# Substitutions in a minibinder against RsfS

The target was the bacterial ribosomal silencing factor RsfS.

Target sequence: MTNLATKNSDNLREIILEGLSDGKASDLKVFEVRDLTTIADYMVIATGTSTRQVKALSQRVSTLVKDAGYLVHGIEGEIGYEWVLVDVGDVLVHIMHPDTRAFYQLERLWESHVGT

Starting binder sequence: SSFRILIALIILAYIFLKEIVEEEDDEIDEEEFKEIAEELFTDILKDYAEKTGDDDEELIKEAIDFVKKELNR

Computed backbone of the complex, before any changes:
């Protein structure tokens, strides 16, 4: 049987996904990471089309999860709102401007290390 | 707080790198992948520390070691 903590993280994930979708986030992705690490159950990745939307999405997520009774452990990366991490404990939310979307940077870095 | 953020960045980077390698038709074994990924994780975390002005090489090393231990369990 799924324990209570697992059901709570599934519910939290859904609240966050609905909020990001209502906020018109682009390129929503969800990774289940509970088998990779103990720090969280899910990572949610979203793109805001402008720094204003990245800010708005991060504030929307924070408000929604607080209103639902969850603790926001922290918000990081609010320098220019190009990349914001909202730490909600069991769910880690990455909200990025398209120019800083992590997979573009990681693909280039991987090719640089492997190609040399 | 800073430690958890570093772990989150490494895990996200690990997931994306595995997807890239799998799509790029790679014959890299798991141990070789992890060695190359560790160099990339170091580069990623140093860039993050530069942007935040919080360059803590010991914390970065601790975060990488933590993730390596979790991925090997």
């Amino acid at each position: 049987m799924t324990n209570l903590a697992t059901k709570n993280s599934d519910n939290l994930r859904e609240i966050i996904l609905e909020g990001l979708s209502d906020g018109k986030a682009s390129d929503l992705k969800v990774f289940e990471v509970r088998d990779l690490t103990t720090i969280a159950d899910y990572m949610v990745i979203a793109t805001g089309t402008s720094t204003r939307q990245v800010k708005a999405l991060s504030q929307r997520v924070s408000t929604l999860v607080k209103d639902a009774g969850y603790l926001v452990h922290g918000i990081e990366g609010e320098i220019g709102y190009e990349w914001v991490l909202v730490d909600v404990g069991d769910v880690l939310v990455h909200i990025m401007h398209p120019d800083t979307r992590a997979f573009y940077q990681l693909e280039r870095l991987w090719e640089s290390h492997v190609g040399t | 707080s800073s430690f958890r953020i570093l772990i989150a960045l490494i895990i996200l980077a690990y997931i994306f790198l595995k997807e890239i390698v799998e799509e790029e038709d790679d014959e890299i074994d798991e141990e070789e992948f992890k060695e190359i990924a560790e160099e990339l994780f170091t580069d990623i975390l140093k860039d993050y520390a530069e942007k935040t002005g919080d360059d803590d090489e010991e914390l970065i090393k601790e975060a990488i070691d933590f993730v390596k231990k979790e991925l090997n369990r």

All structures and binding outcomes described here were predicted by computation, and none was measured.

## Design 1: R4H/I7W

R4H/I7W, in the binder's first helix, was a far poorer predicted binder than the starting design, which remained the incumbent. R4 had formed a salt bridge with target D87 and hydrogen bonds to the backbone of target I39 and G89, while I7 lay against that same I39. The variant could not be placed reliably on the target. Histidine, shorter than arginine and mostly uncharged, probably could not reproduce these bonds, although the bulky tryptophan may also have interfered.

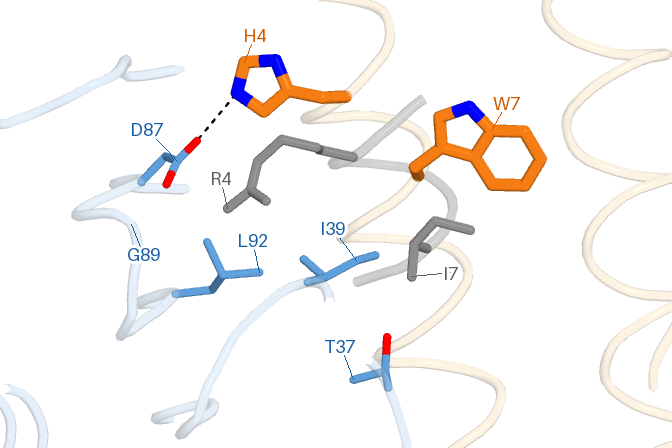
R4H/I7W near target I39, D87 and G89, with old side chains in gray, new ones in orange and target residues in blue. Only one of the repeated predictions is pictured each time, with dashes for its possible hydrogen bonds; the description keeps to bonds found in a majority of the models.

## Design 2: I11T/E70R

I11T/E70R came out far behind in the prediction and was discarded. In the incumbent, I11 on the first helix touched target T37 and M43, and E70 on the third helix hydrogen-bonded to target T37 and T38, including the T38 backbone. No dependable complex emerged for the variant. Arginine cannot accept hydrogen bonds as glutamate does, and threonine offers less nonpolar surface than isoleucine, so either substitution could have been responsible.

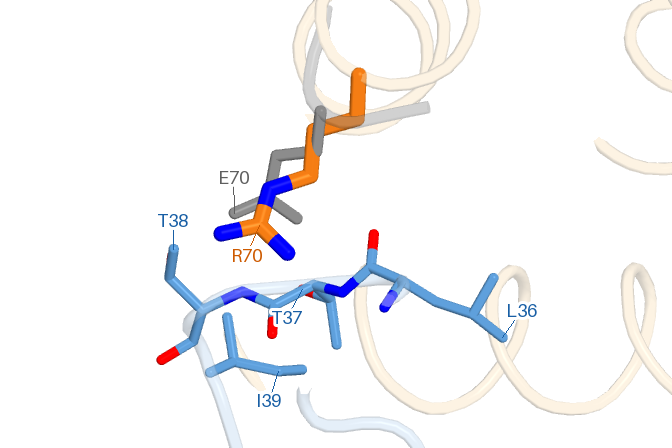
E70R, laid onto the incumbent's pose, beside target L36, T37, T38 and I39.

## Design 3: I36Y/D43L

The second-helix pair I36Y/D43L was about level with the incumbent in the prediction and was not kept. I36 had rested on target W110. The tyrosine retained that contact, reached target H113 and hydrogen-bonded to the backbone of target L109 and W110. However, L43 made no consistent contact to replace the hydrogen bond from D43 to target H113. These gains and losses may have cancelled.

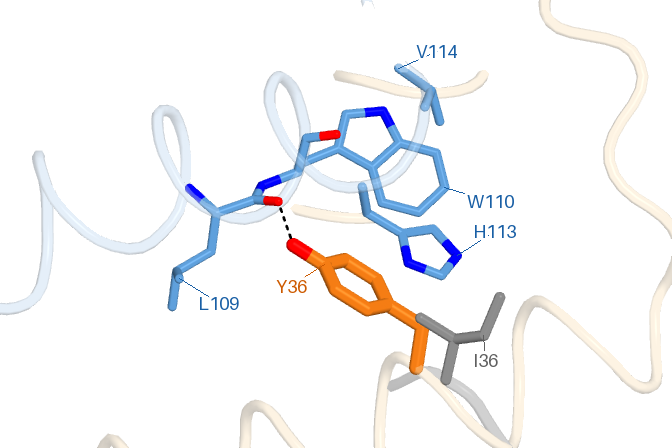
I36Y with target L109, W110, H113 and V114.

## Design 4: R4A/I7L

R4A/I7L gave a much poorer predicted binder, and the incumbent stood. The variant's position on the target was uncertain. Leucine is a mild replacement for I7 against target I39, whereas alanine removes the whole group through which R4 bonded to target D87 and the nearby backbone. Loss of the arginine was the likelier cause, though this pair did not isolate it.

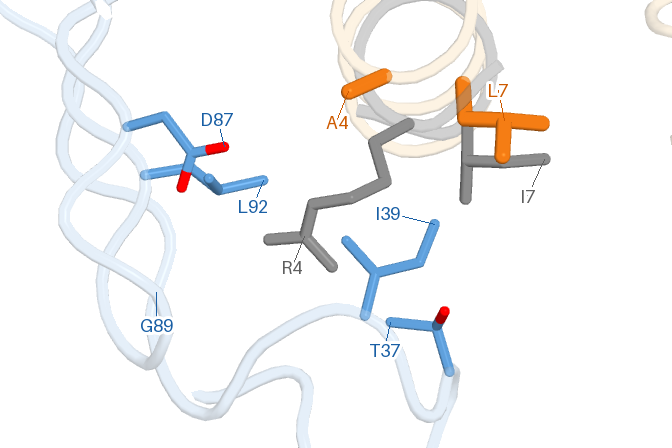
R4A/I7L with target T37, I39, D87, G89 and L92.

## Design 5: A8F/F66N

With A8F/F66N, the design fell far behind in the prediction and was dropped. A8, on the first helix, had only grazed target I39, M43, L85, L92 and H94, while F66, on the third, lay against target I39. The variant had no well-defined binding mode. A small residue with so many neighbours may have had no room to grow into a ring, and the polar N66 may also have given up useful hydrophobic packing.

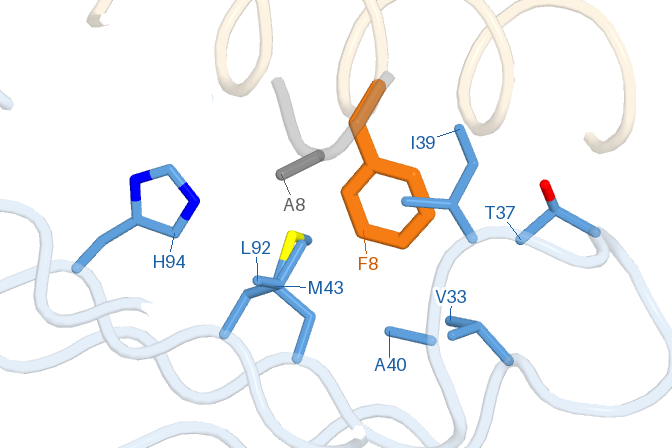
A8F among target V33, I39, M43, L92 and H94.

## Design 6: I15L/I20F

I15L/I20F, both in the first helix, was a better predicted binder and became the incumbent. I15 had touched target F31 and L36, of which L15 kept F31. F20 retained the contacts of I20 with target E107 and W110 but not L106. Elsewhere, binder F16 reached target M96, binder L40 exchanged target H113 for L106, and binder F33 left target W110. An aromatic ring at position 20 may suit the neighbouring tryptophan, but the contacts did not clearly explain the gain or assign it to either substitution.

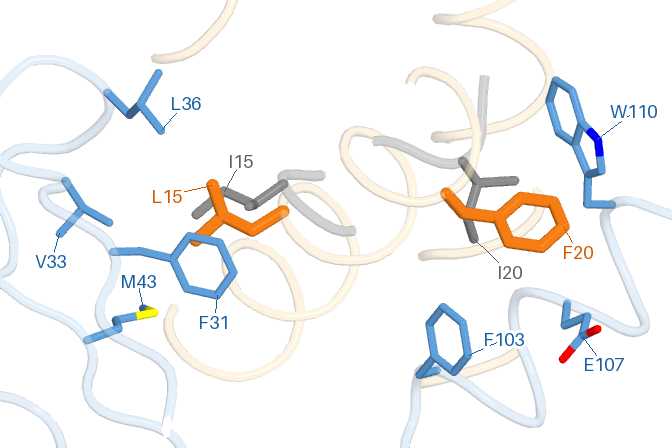
I15L/I20F with target F31, L36, F103, E107 and W110.

## Design 7: R4N

R4N alone put the design far behind the new incumbent in the prediction and was rejected. No trustworthy placement was obtained. Asparagine can donate hydrogen bonds, but it lacks the charge to pair with target D87 and probably the length to reach the backbone of target I39 and G89. This single substitution showed that replacing R4 was enough to undermine the modelled complex.

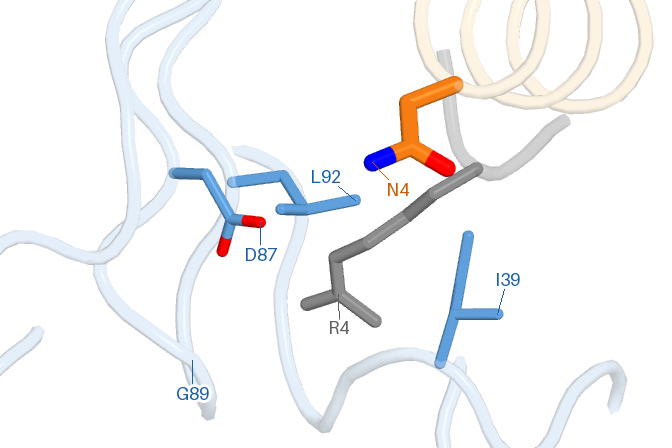
R4N with target I39, D87, G89 and L92.

## Design 8: R4Q/E19Y

R4Q/E19Y was a far poorer predicted binder and was not carried forward. Further along the first helix from R4, E19 had formed a salt bridge with target K29 and leaned on target F31. The variant thus lacked the charges that paired with target D87 and K29, and its bound arrangement was unresolved. Given design 7, losing R4 could have sufficed, so the effect of the tyrosine remained unknown.

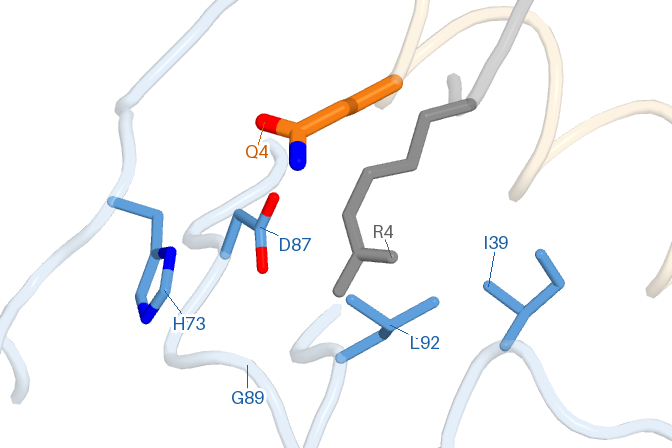
R4Q with target I39, H73, D87 and G89.

## Design 9: V21I

V21I left predicted binding essentially unchanged, and valine was retained. Both side chains, late in the first helix, touched target W110. Binder F20 gained target L106 while binder F16 lost target F103. The extra methyl group appeared to be tolerated without finding a new partner.

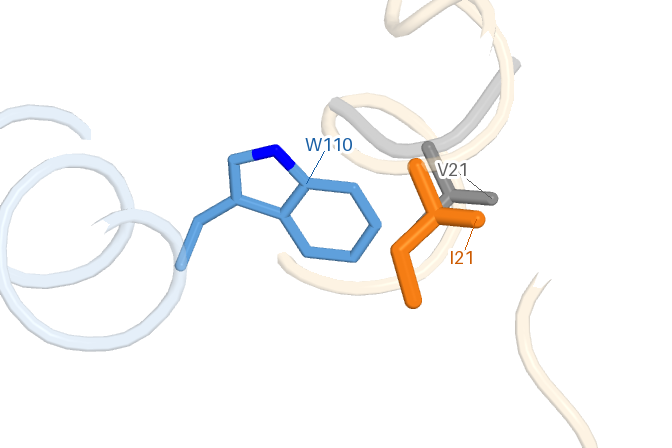
V21I beside target W110.

## Design 10: I5V/E70K

I5V/E70K came out far behind in the prediction, leaving the incumbent in place. I5, on the first helix, had lain against target E76, and E70 had hydrogen-bonded to the target loop at T37 and T38. The variant could not be positioned with confidence. As in design 2, a positive hydrogen-bond donor replaced an acidic acceptor, suggesting that this loop favors a carboxylate. Neither design changed E70 alone, however.

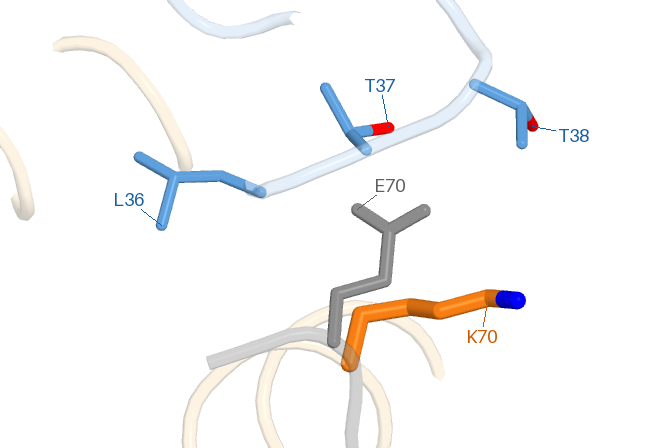
E70K with target L36, T37 and T38.

## Design 11: E24Q

E24Q came out ahead in the prediction and joined I15L/I20F in the incumbent. In the loop after the first helix, E24 had only brushed target W110, whereas Q24 settled against it. Binder L17 and F20 gained target L106, although binder F16 lost target F31 and F103, and binder I36 lost target W110. E24 had been close to target E107 in the starting design, so the neutral amide may have eased charge repulsion as well as sitting more comfortably on the tryptophan.

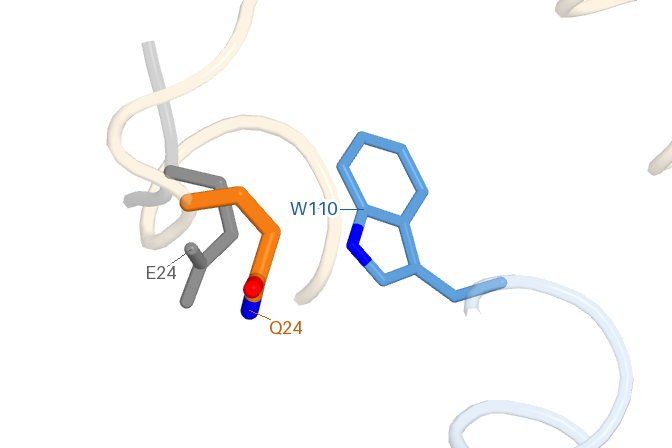
E24Q beside target W110.

## Design 12: L9M/L71V

L9M/L71V yielded a better predicted binder, and both substitutions were carried forward. Each position kept its partner: M9, on the first helix, met target W83, and V71, on the third, met target L36. New contacts appeared elsewhere, as binder A8, L12 and Y14 reached target L85, F31 and L36, respectively, while binder F16 lost target M96. The flexible methionine or the smaller valine may have let the first helix seat more closely, but their effects were not separated.

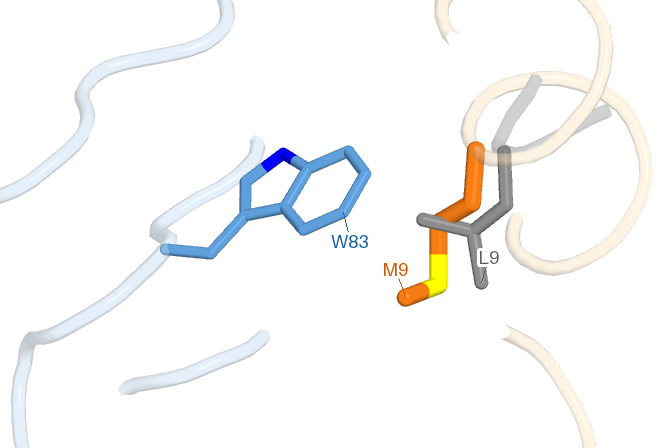
L9M beside target W83.

## Design 13: I11F/L12T

I11F/L12T, in the middle of the first helix, was a much poorer predicted binder and was discarded. F11 kept the contacts of I11 with target T37 and M43 and added target V33 and L36. L12 had nestled among target F31, I45, W83, H94 and M96, whereas T12 only touched I45 and hydrogen-bonded to H94. Binder Y14 and L15 also lost target L36. The hydrogen bond probably did not repay the lost hydrophobic packing, and the larger F11 may have displaced its neighbours.

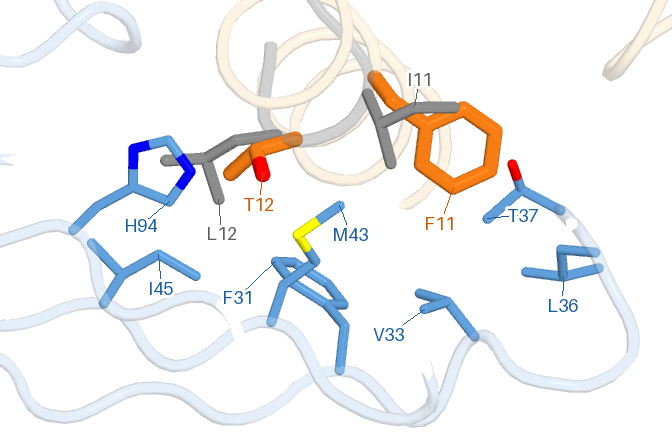
I11F/L12T with target F31, V33, L36, T37, M43, I45 and H94.

## Design 14: I36M

The prediction for I36M roughly matched that of the incumbent, which was retained. On the second helix, I36 had touched target H113, and methionine extended this to target L109 and W110. Meanwhile, binder L12 lost target M96, binder F16 lost target F103, and binder Y48 lost its hydrogen bond to target E76. As in design 3, broader contact from position 36 brought no net benefit.

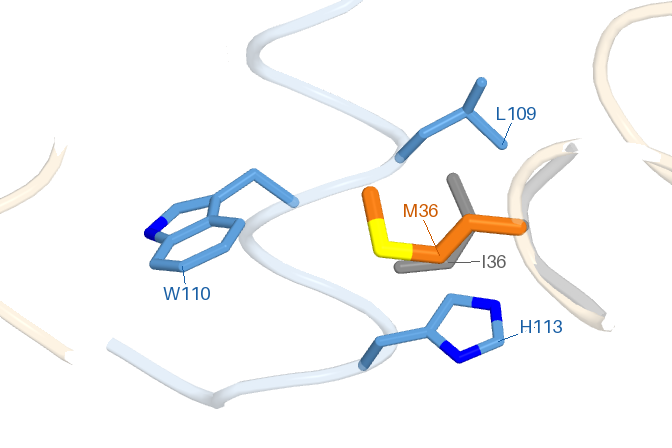
I36M with target L109, W110 and H113.

## Design 15: Q24Y/I28Y

The loop pair Q24Y/I28Y came out behind in the prediction and was not adopted. Both Q24 and I28 had rested on target W110. Y28 still did, but Y24 had no lasting contact with the target. Binder E39 and Y48 also lost their packing against target L109 and E76, respectively. Giving up the Q24 contact gained in design 11 was a plausible cause, although the added bulk at position 28 could have contributed.

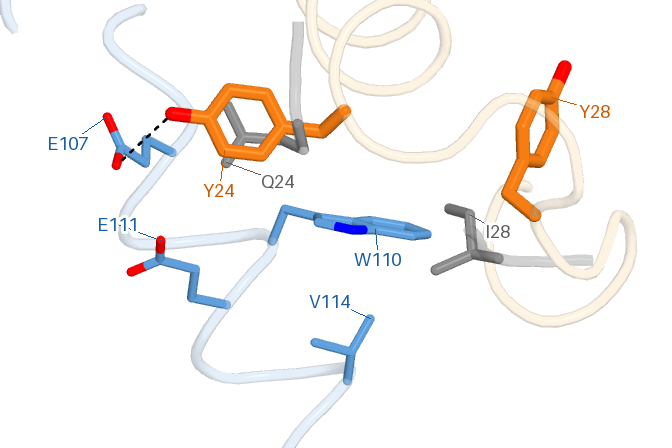
Q24Y/I28Y with target E107, W110, E111 and V114.

## Design 16: V21Y/E32Q

V21Y/E32Q was a poorer predicted binder, so the incumbent stayed. Y21 touched target W110 as valine had. On the second helix, Q32 hydrogen-bonded to the backbone of target H113, a residue E32 had lain against. Binder I28 gained target V114, and binder F20 lost target L106. Tyrosine may have been too large for a site that tolerated isoleucine, but the contacts gave no firm explanation.

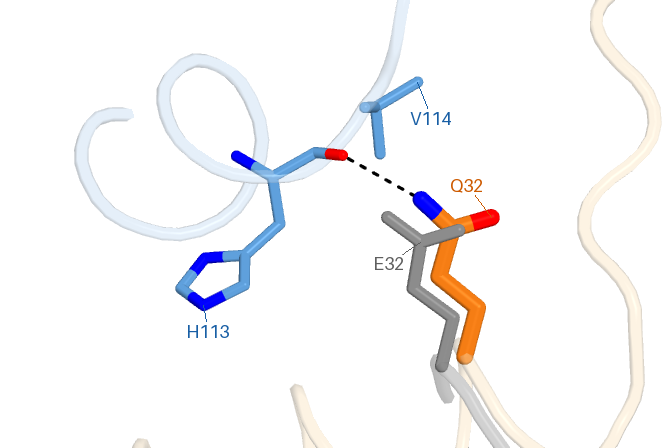
E32Q with target H113 and V114.

## Design 17: L17I/E19K

L17I/E19K, in the first helix, fell far behind in the prediction and was rejected. L17 had touched target L106, and E19 had paired with target K29 while resting on target F31. No reliable complex was modelled for the variant. Reversing the charge at position 19 probably turned a salt bridge into repulsion, though a cost from the β-branched I17 could not be excluded.

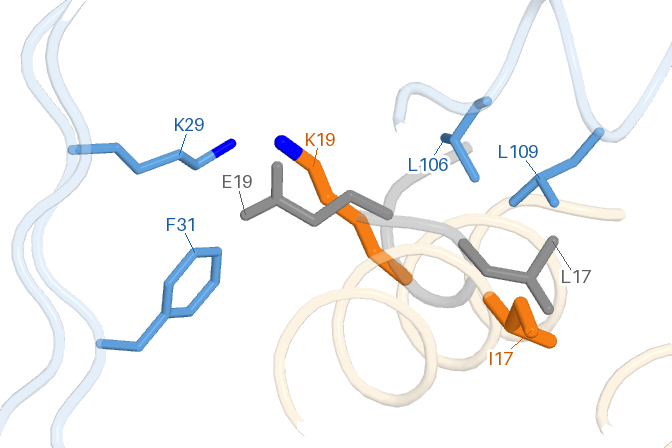
L17I/E19K with target K29, F31, L106 and L109.

## Design 18: D26S/I28V

D26S/I28V made no appreciable difference to predicted binding and was not kept. In the binder's loop, D26 had touched target V114, whereas S26 met target W110, and V28 preserved the contact of I28 with that tryptophan. Binder Y48 lost its contacts with target E76 without evident cost, suggesting that they were dispensable. These loop positions appeared to accept smaller side chains.

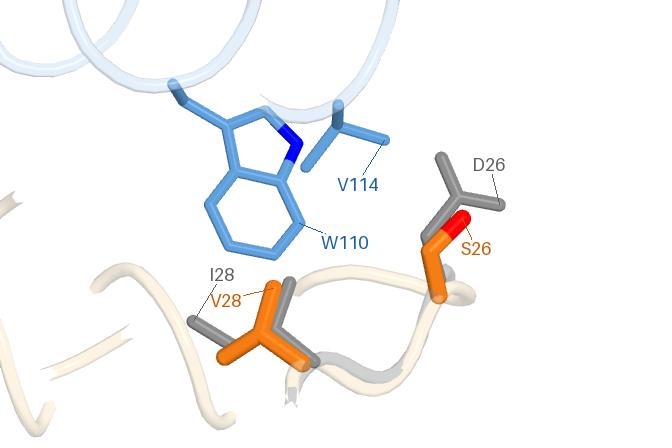
D26S/I28V with target W110 and V114.

## Final design and target preferences

The best overall was design 12, which carried L9M/I15L/I20F/E24Q/L71V. It was a far better predicted binder than the starting design, and its interface was modelled with confidence.

Final binder sequence: SSFRILIAMIILAYLFLKEFVEEQDDEIDEEEFKEIAEELFTDILKDYAEKTGDDDEELIKEAIDFVKKEVNR

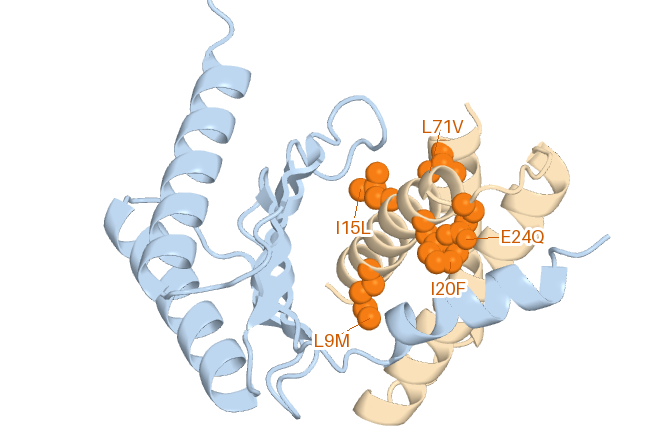
The final complex, with the target in pale blue, the binder in pale orange and side chains that differ from the start as orange spheres.

The predictions favored a largely hydrophobic first helix flanked by polar anchors. The best-supported anchor was binder R4, whose long, positive side chain engaged target D87 and the backbone of target I39 and G89. Glutamates also appeared to be favored at binder position 19, opposite target K29, and position 70, opposite target T37 and T38, although that evidence came from paired substitutions.

Between the anchors, the favored binder had a small residue at position 8 and aliphatic residues at 11, 12 and 15, covering the target strands around F31, M43, I45 and H94. It placed methionine at 9 against target W83 and valine at 71 against target L36. Target W110 was best served by an aromatic residue at 20, a modest aliphatic one at 21 and a neutral amide at 24. Of the adopted substitutions, only E24Q was tested alone.

The predictions argued against replacing R4 or reversing the charge at binder positions 19 and 70. Designs with large rings at 8, 11, 21 or 24, or threonine at 11 or 12, also fell behind, in each case with a second substitution present.